Eighteen mutants aside, what does a DUF1906 domain want from a minibinder?

The target, a DUF1906 domain-containing protein from Pseudomonadota: MPRTSLTAARPRNKTSRPRSDPHDWSRKQQRTNRRCQFIRYYARSARPKTIIPEEAKLLSRQGFGILPIFQDSSRHISNFSSSIGTANAKSAMGFAKRVGQPKDRGSTIFFAVDLDYPATQIDGPILAYFHAIKEEINGTFVIGAYGSGAVLSKLLAEGLITVPWISMSRLFLGTEQFFYSNRWSMRQVPPEVAHGPSGVGYDRNIVRVPRREIGAFQVDESGKGSLA

The starting binder, 78 residues long: MKKYIKSKEYKEKYEKIIELAKALGFTDKEIEEIESELDEVYEAYRKEFKDEDNEDFIEELLDELLFIFLYLILNGKQ

Structure prediction before any mutation:
Amino acid sequence: MPRTSLTAARPRNKTSRPRSDPHDWSRKQQRTNRRCQFIRYYARSARPKTIIPEEAKLLSRQGFGILPIFQDSSRHISNFSSSIGTANAKSAMGFAKRVGQPKDRGSTIFFAVDLDYPATQIDGPILAYFHAIKEEINGTFVIGAYGSGAVLSKLLAEGLITVPWISMSRLFLGTEQFFYSNRWSMRQVPPEVAHGPSGVGYDRNIVRVPRREIGAFQVDESGKGSLA
Amino acid sequence: MKKYIKSKEYKEKYEKIIELAKALGFTDKEIEEIESELDEVYEAYRKEFKDEDNEDFIEELLDELLFIFLYLILNGKQ
């Protein structure tokens, strides 16, 4: 699961270390600034990671879009059921309302399925979880998911998500195959890219779909949201 | 935001970001403006979670704000 994440508007040409010429690197980043999105959490238990309205306004003022992911607990099979899906969707929509995420049916909320799960758990409790989320959200937001290729493949086949965000753990079930299928909308960059020039660690993600399809949002100074 | 950092590790990370900003051509005034915005967000988080005074909470908040700071200077002015 990404800790602090950022998206770029297009894939990097290579999975390489940062360039040694900071002037050239900075110019490329400046051109993509308005196309970069920050991945932020909606979470009942993750207090400093849970985005607050003031942070959403800061990011929006600076030209960034916001892509929220709901994650309270997603690393154990007991975290997935129909009743938990309903509760999690309700919480996610509550966070969305507080921060000002627009209900224009174009902005996305991601739901996390962290770790590797076998097909029986995907077809059972994980599928039930997403069915309940889809029912509760009722088209108010675009539904995305973060997970293995096997999870994303099943959720896409069932029409339960629109925006698949593939985890970088290629050994997870079906993940390498899904990566090469080019059906993913967003993917994490491999681990060795997490370090910037200052030594501050962060994760990056590559987005392969247009901004309107990824569904990022911004908020104005009054807290009113719009598609980014 | 420097005034909220107690650990040596986070102070060093903060100073490296300042050094990088200067190397990229940011003036002291521009850096102070970014720091002021980050201070406002830091204080908003502390008010929102006013009973949280543990080291893990503070470190996670600093990680978040240092990342925002780093990315603001790498992308230049808006």

The binder's helix 3 lies across a hydrophobic patch of the target, including F38, L59, F64 and Y202, beside charged R40 and E55. Helix 2 follows the target helix from E54 to Q62, the loop after it meets target R47, and helix 1 touches target P197 and S198. All structures and outcomes here are computed, not measured, and real binding may differ.

Each mutant edits the parent sequence, meaning the best binder so far.

1. Y45 rests on target P48, I52 and E55 and hydrogen-bonds to E55 and the T50 backbone, while Q78 has no lasting contact. What follows from Y45->E with Q78->M? Prediction: affinity is far lower, and the mutant cannot be placed reliably. Trading a well-connected ring for a negative charge near target E55 is the likely cause, though the edits are not separated.

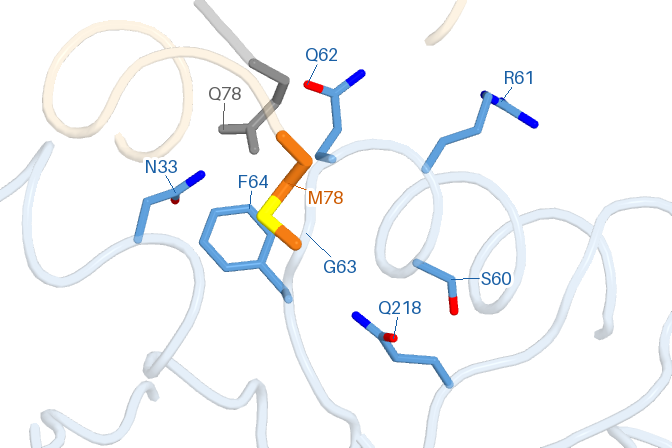
Q78->M laid onto the parent's pose near target Q62 and F64, with the old side chain gray, the new one orange and target residues blue. In every panel, a dashed line is a polar contact in that particular model; the text goes by what most predictions agree on, which may be fewer bonds.

2. E64 forms a salt bridge with target R40 and sits near the like charge of target E55. What does E64->L do? Prediction: affinity is far higher, and this mutant becomes the parent sequence. Leucine packs against both residues, and binder Y45 gains a hydrogen bond to target R40. Removing repulsion and the cost of burying a carboxylate probably outweighs the lost salt bridge.

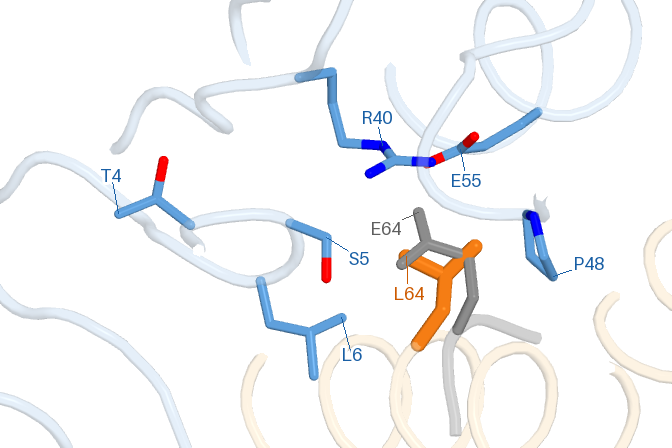
E64->L beside target R40 and E55.

3. I34 has no regular partner, and F67 touches target L6, F38, V200 and Y202. How does I34->Q with F67->Y fare? Prediction: affinity is about the same, so the parent stays. Y67 hydrogen-bonds to the backbone of target L6 and D203, and Q34 grazes target Q62. Binder L64 and Y71 each lose a contact, which may cancel the gain.

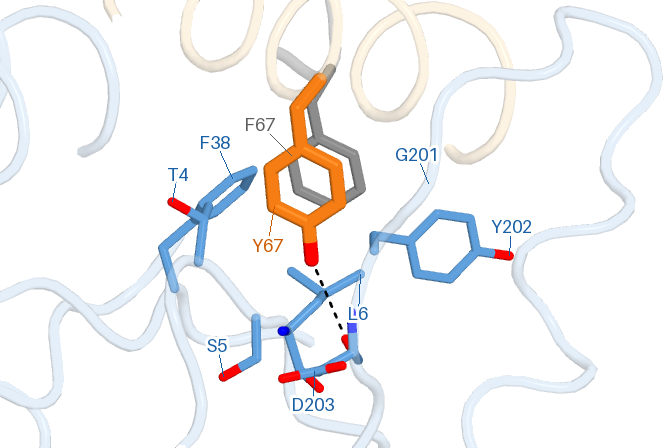
F67->Y among target L6, F38, Y202 and D203.

4. N75 touches target T32, while K77 holds no contact. What comes of N75->H with K77->Q? Prediction: affinity is much lower, with no dependable pose. Histidine may fit poorly at the end of helix 3, but the contacts do not establish a cause.

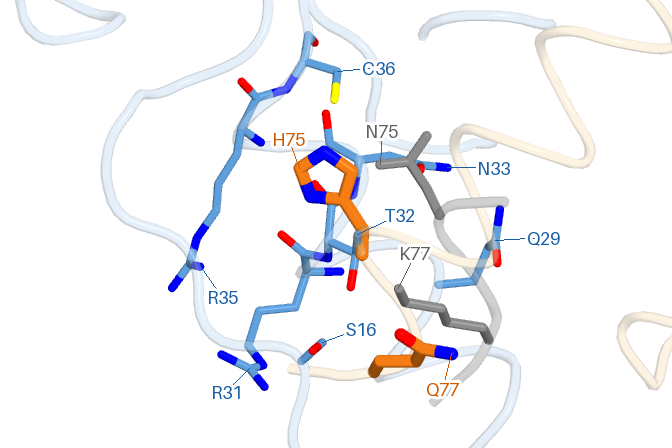
N75->H and K77->Q laid onto the parent's pose near target T32 and N33.

5. E37 meets target L58, forms a salt bridge with R61 and hydrogen-bonds to Q62; binder D56 brushes target R47. What about E37->L with D56->E? Prediction: this pair has far lower affinity. L37 lies against target L58 and R61, and E56 forms a salt bridge with target R47. That bridge apparently cannot replace the polar bonds of E37.

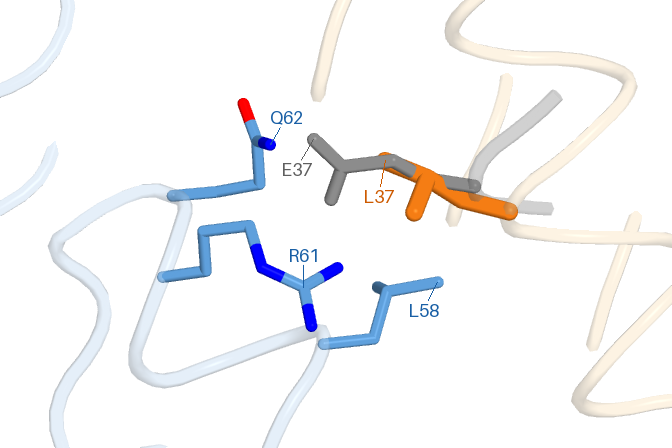
E37->L facing target L58, R61 and Q62.

6. V41 sits against target E54, E55 and L58. What happens with V41->H? Prediction: affinity is lower. The binder adopts a different pose, with H41 against target P191, V193, Y202 and R204. The larger, polar ring probably does not fit where compact valine lets the helices meet.

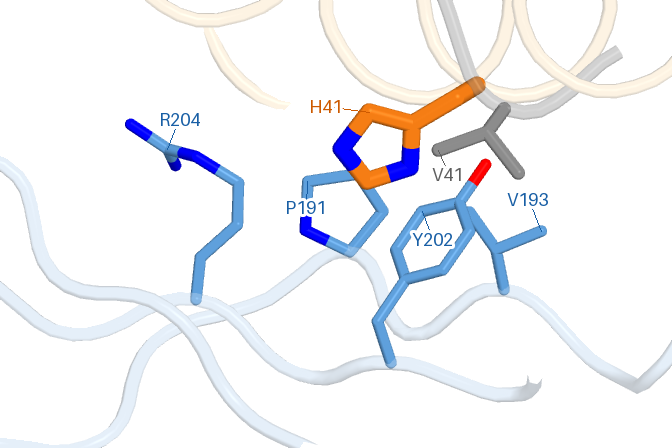
V41->H near target P191, Y202 and R204, with the parent laid onto the mutant's pose.

7. L61 touches target P48, and L64 touches target R40 and E55. Where does L61->V with L64->F lead? Prediction: to lower affinity. F64 reaches target F38 and L59 as well, but V61 loses contact, and binder Y45 loses its hydrogen bonds to target R40 and T50. Either change in size could be disturbing that tyrosine.

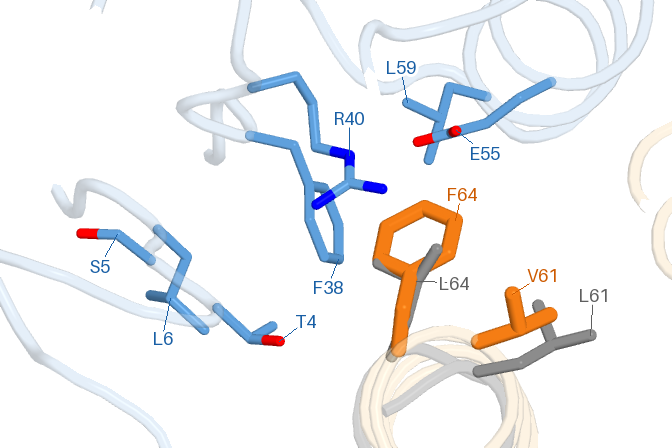
L64->F and L61->V with target F38, R40, E55 and L59.

8. L38 lightly touches target L58. What is the effect of L38->R? Prediction: affinity falls far below the parent's. R38 finds no steady partner, binder E37 loses its hydrogen bond to target Q62, and binder E48 and F49 leave target I52. Leucine may help position helix 2, an indirect role that its own contact would not reveal.

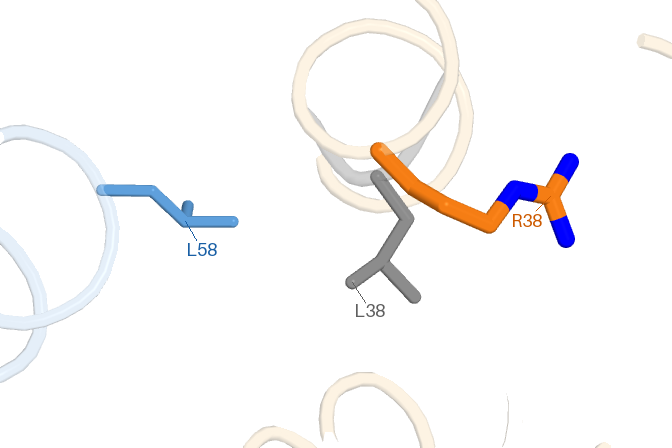
L38->R near target L58.

9. A44 lies against target E54, and E52 against target A46. How does A44->L with E52->A compare? Prediction: affinity is far lower, and no trustworthy pose emerges. Leucine may crowd a gap suited to alanine, although losing the binder's loop charge could also matter.

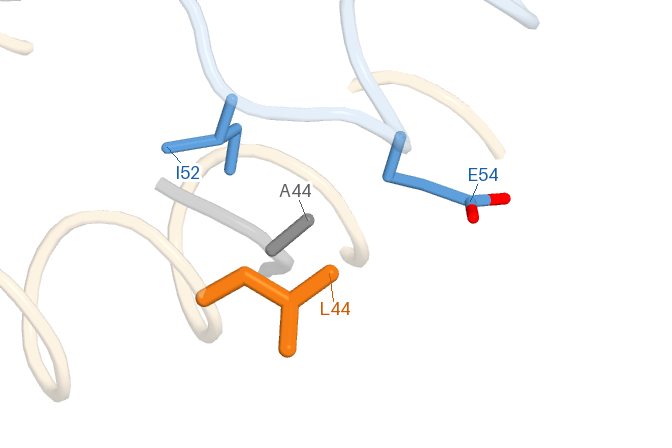
A44->L beside target I52 and E54.

10. F26, in a binder loop, makes no sustained contact with the target. Does F26->Y change anything? Prediction: affinity is essentially unchanged, and the edit is not kept. Tyrosine also stays out of contact, so its hydroxyl presumably has little to offer.

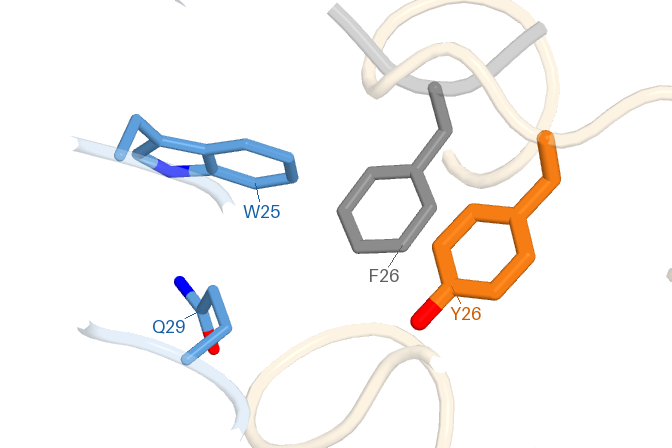
F26->Y with target W25 and Q29.

11. L64 contacts target R40 and E55, and I68 contacts target F38 and L59. What do L64->M and I68->V do together? Prediction: much lower affinity results. M64 keeps only target E55, while V68 keeps both partners with a shorter side chain. Looser central packing is plausible, but neither edit can be blamed alone.

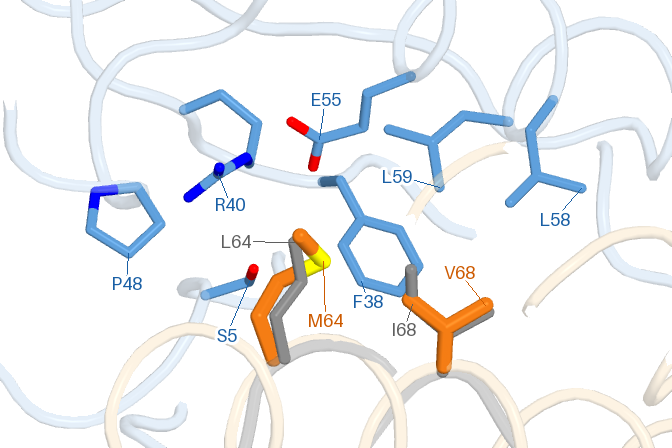
L64->M and I68->V against target F38, R40, E55 and L59.

12. Loop residue N54 has no settled contact, while L64 lies on target R40 and E55. What follows from N54->F with L64->A? Prediction: affinity is far lower. The pose shifts, F54 meets target K49, and A64 only skims target F38 and R40. Binder Y45 loses its bond to target R40. Alanine probably leaves too much of leucine's space empty.

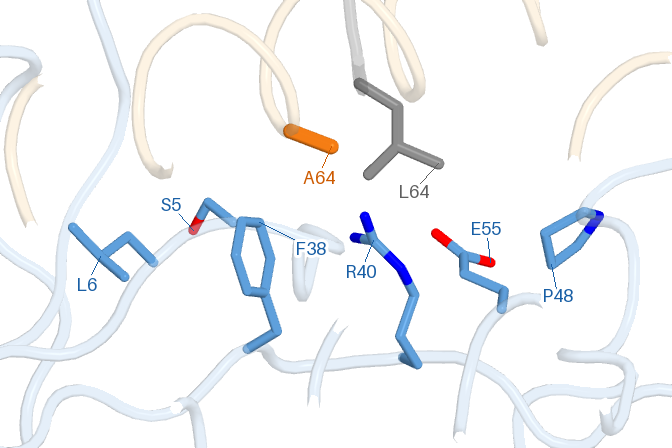
L64->A near target F38, R40 and E55.

13. F49 rests on target A46 and I52, and the terminal Q78 has no fixed partner. How does F49->I with Q78->L fare? Prediction: the mutant has lower affinity. I49 loses touch with the target, binder E52 leaves target A46, and L78 merely brushes target Q29. The loop may need an aromatic ring's reach at position 49.

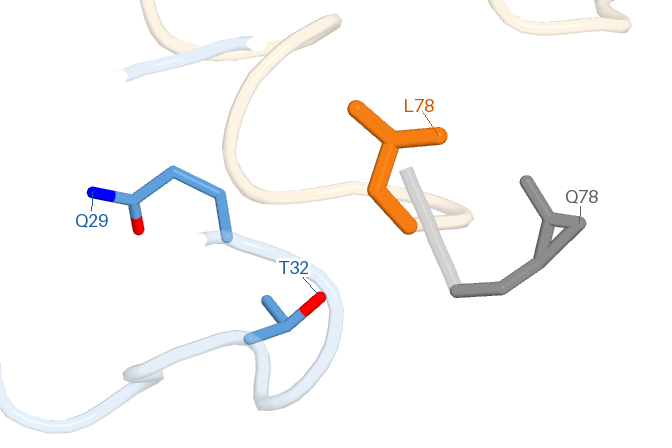
Q78->L near target Q29 and T32, with the parent laid onto the mutant's pose.

14. I17, in helix 1, leans on target S198. What does I17->V do? Prediction: affinity stays about level, and the parent is retained. The shorter valine only just reaches target S198, suggesting that this peripheral contact contributes little.

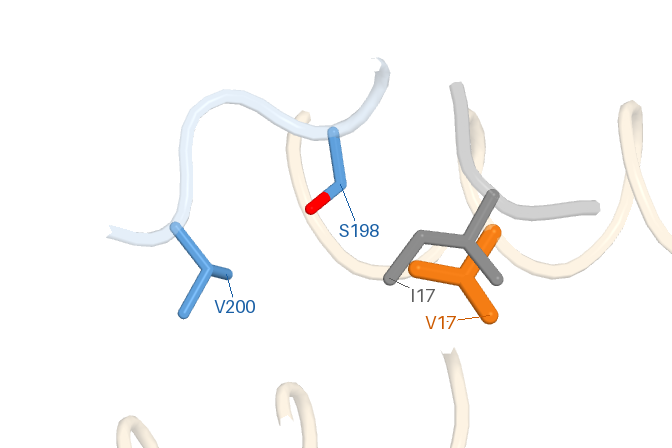
I17->V beside target S198 and V200.

15. F49 touches target A46 and I52, and Y71 touches target C36, F38 and F64. What comes of F49->Y with Y71->M? Prediction: affinity is higher, and both edits enter the parent sequence. Y49 lies against target A46 and R47, while M71 keeps target F38 and F64. Flexible methionine may suit the hydrophobic patch, and tyrosine the more polar loop, but their shares are unknown.

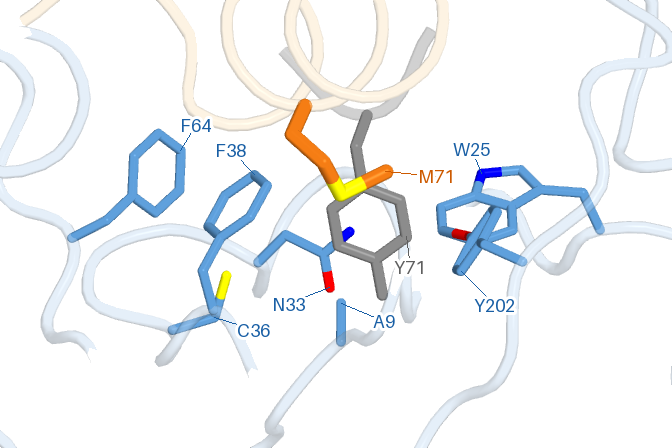
Y71->M among target C36, F38 and F64.

16. F67 sits on target F38, V200 and Y202, and L72 on target Q62. What about F67->L with L72->I? Prediction: higher affinity makes this mutant the parent sequence. L67 adds target T4 and L6, and I72 adds target F64. Binder Y49 takes over the hydrogen bond to the target T50 backbone from Y45, and binder E52 pairs with target K49. Together the new side chains seem to match the surface more closely.

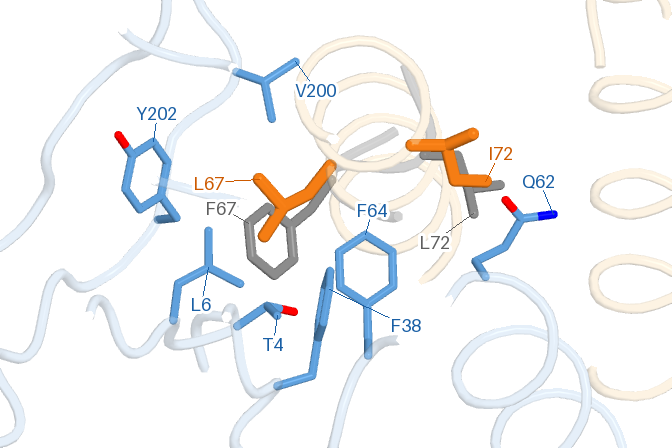
F67->L and L72->I with target T4, L6, F38, F64 and Y202.

17. E48 touches target I52 and forms a salt bridge with R98; binder M71 sits among target L6, F38, F64 and Y202. What happens with E48->I and M71->R? Prediction: affinity is far lower. In a different pose, I48 meets target P190 and P191, while R71 hydrogen-bonds to target T4 near the like charge of target R40. Losing a salt bridge and putting charge into a hydrophobic patch could each disfavor the earlier pose.

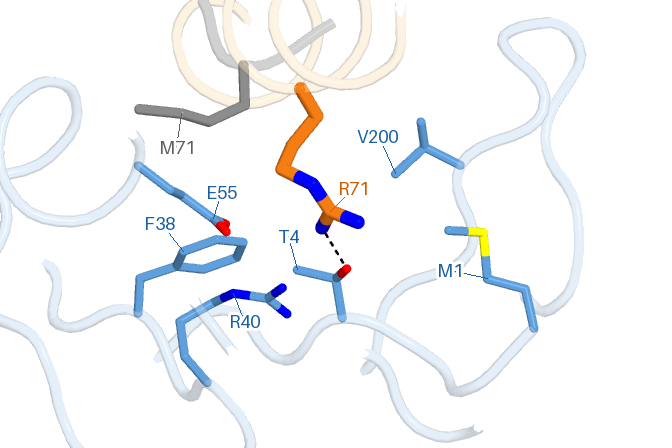
M71->R near target T4 and R40, with the parent laid onto the mutant's pose.

18. In helix 1, L20 grazes target S26 and P197, and A23 grazes target H23. Where does L20->S with A23->H lead? Prediction: affinity hardly changes, and the parent stays. S20 loses contact, while the new histidine packs against target H23 and hydrogen-bonds to it. The effects may offset each other, or both may be minor.

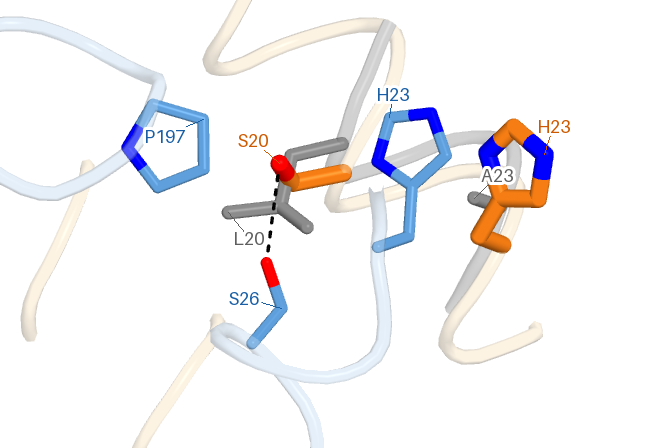
A23->H and L20->S with target H23, S26 and P197.

The best design is mutant 16, which carries F49->Y, E64->L, F67->L, Y71->M and L72->I and has far higher predicted affinity than the start. Its sequence: MKKYIKSKEYKEKYEKIIELAKALGFTDKEIEEIESELDEVYEAYRKEYKDEDNEDFIEELLDLLLLIFLMIILNGKQ

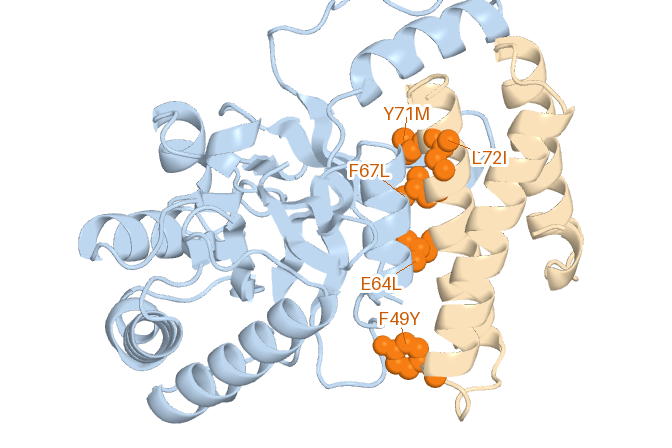
The final complex, with the target pale blue, the binder pale orange and side chains that differ from the start as orange spheres.

What, then, does this target want? The predictions favor a closely fitted, nonpolar face on the binder's helix 3. The clearest case is leucine at 64, against target R40 and E55. Glutamate does much worse there, and mutants with alanine, methionine or phenylalanine also lose, though each carries a second edit. Binder L67, I68, M71 and I72 cover the patch around target F38 and F64, where aliphatic side chains serve well.

Along helix 2, the predictions favor small residues at 41 and 44, leucine at 38, and polar anchors: E37 for target R61 and Q62, Y45 for target R40 and E55, and E48 for target R98. The following loop does best with an aromatic residue at 49, where tyrosine can bond to the target backbone. Many of these preferences rest on paired edits and remain inferences.

The changes to avoid are charge at binder positions 38, 45, 64 or 71, extra bulk where the helices meet, and removal of the polar anchors. The edits tried in helix 1 and at position 26 leave predicted affinity about the same, and an added hydrogen bond or salt bridge does not by itself signal a better design.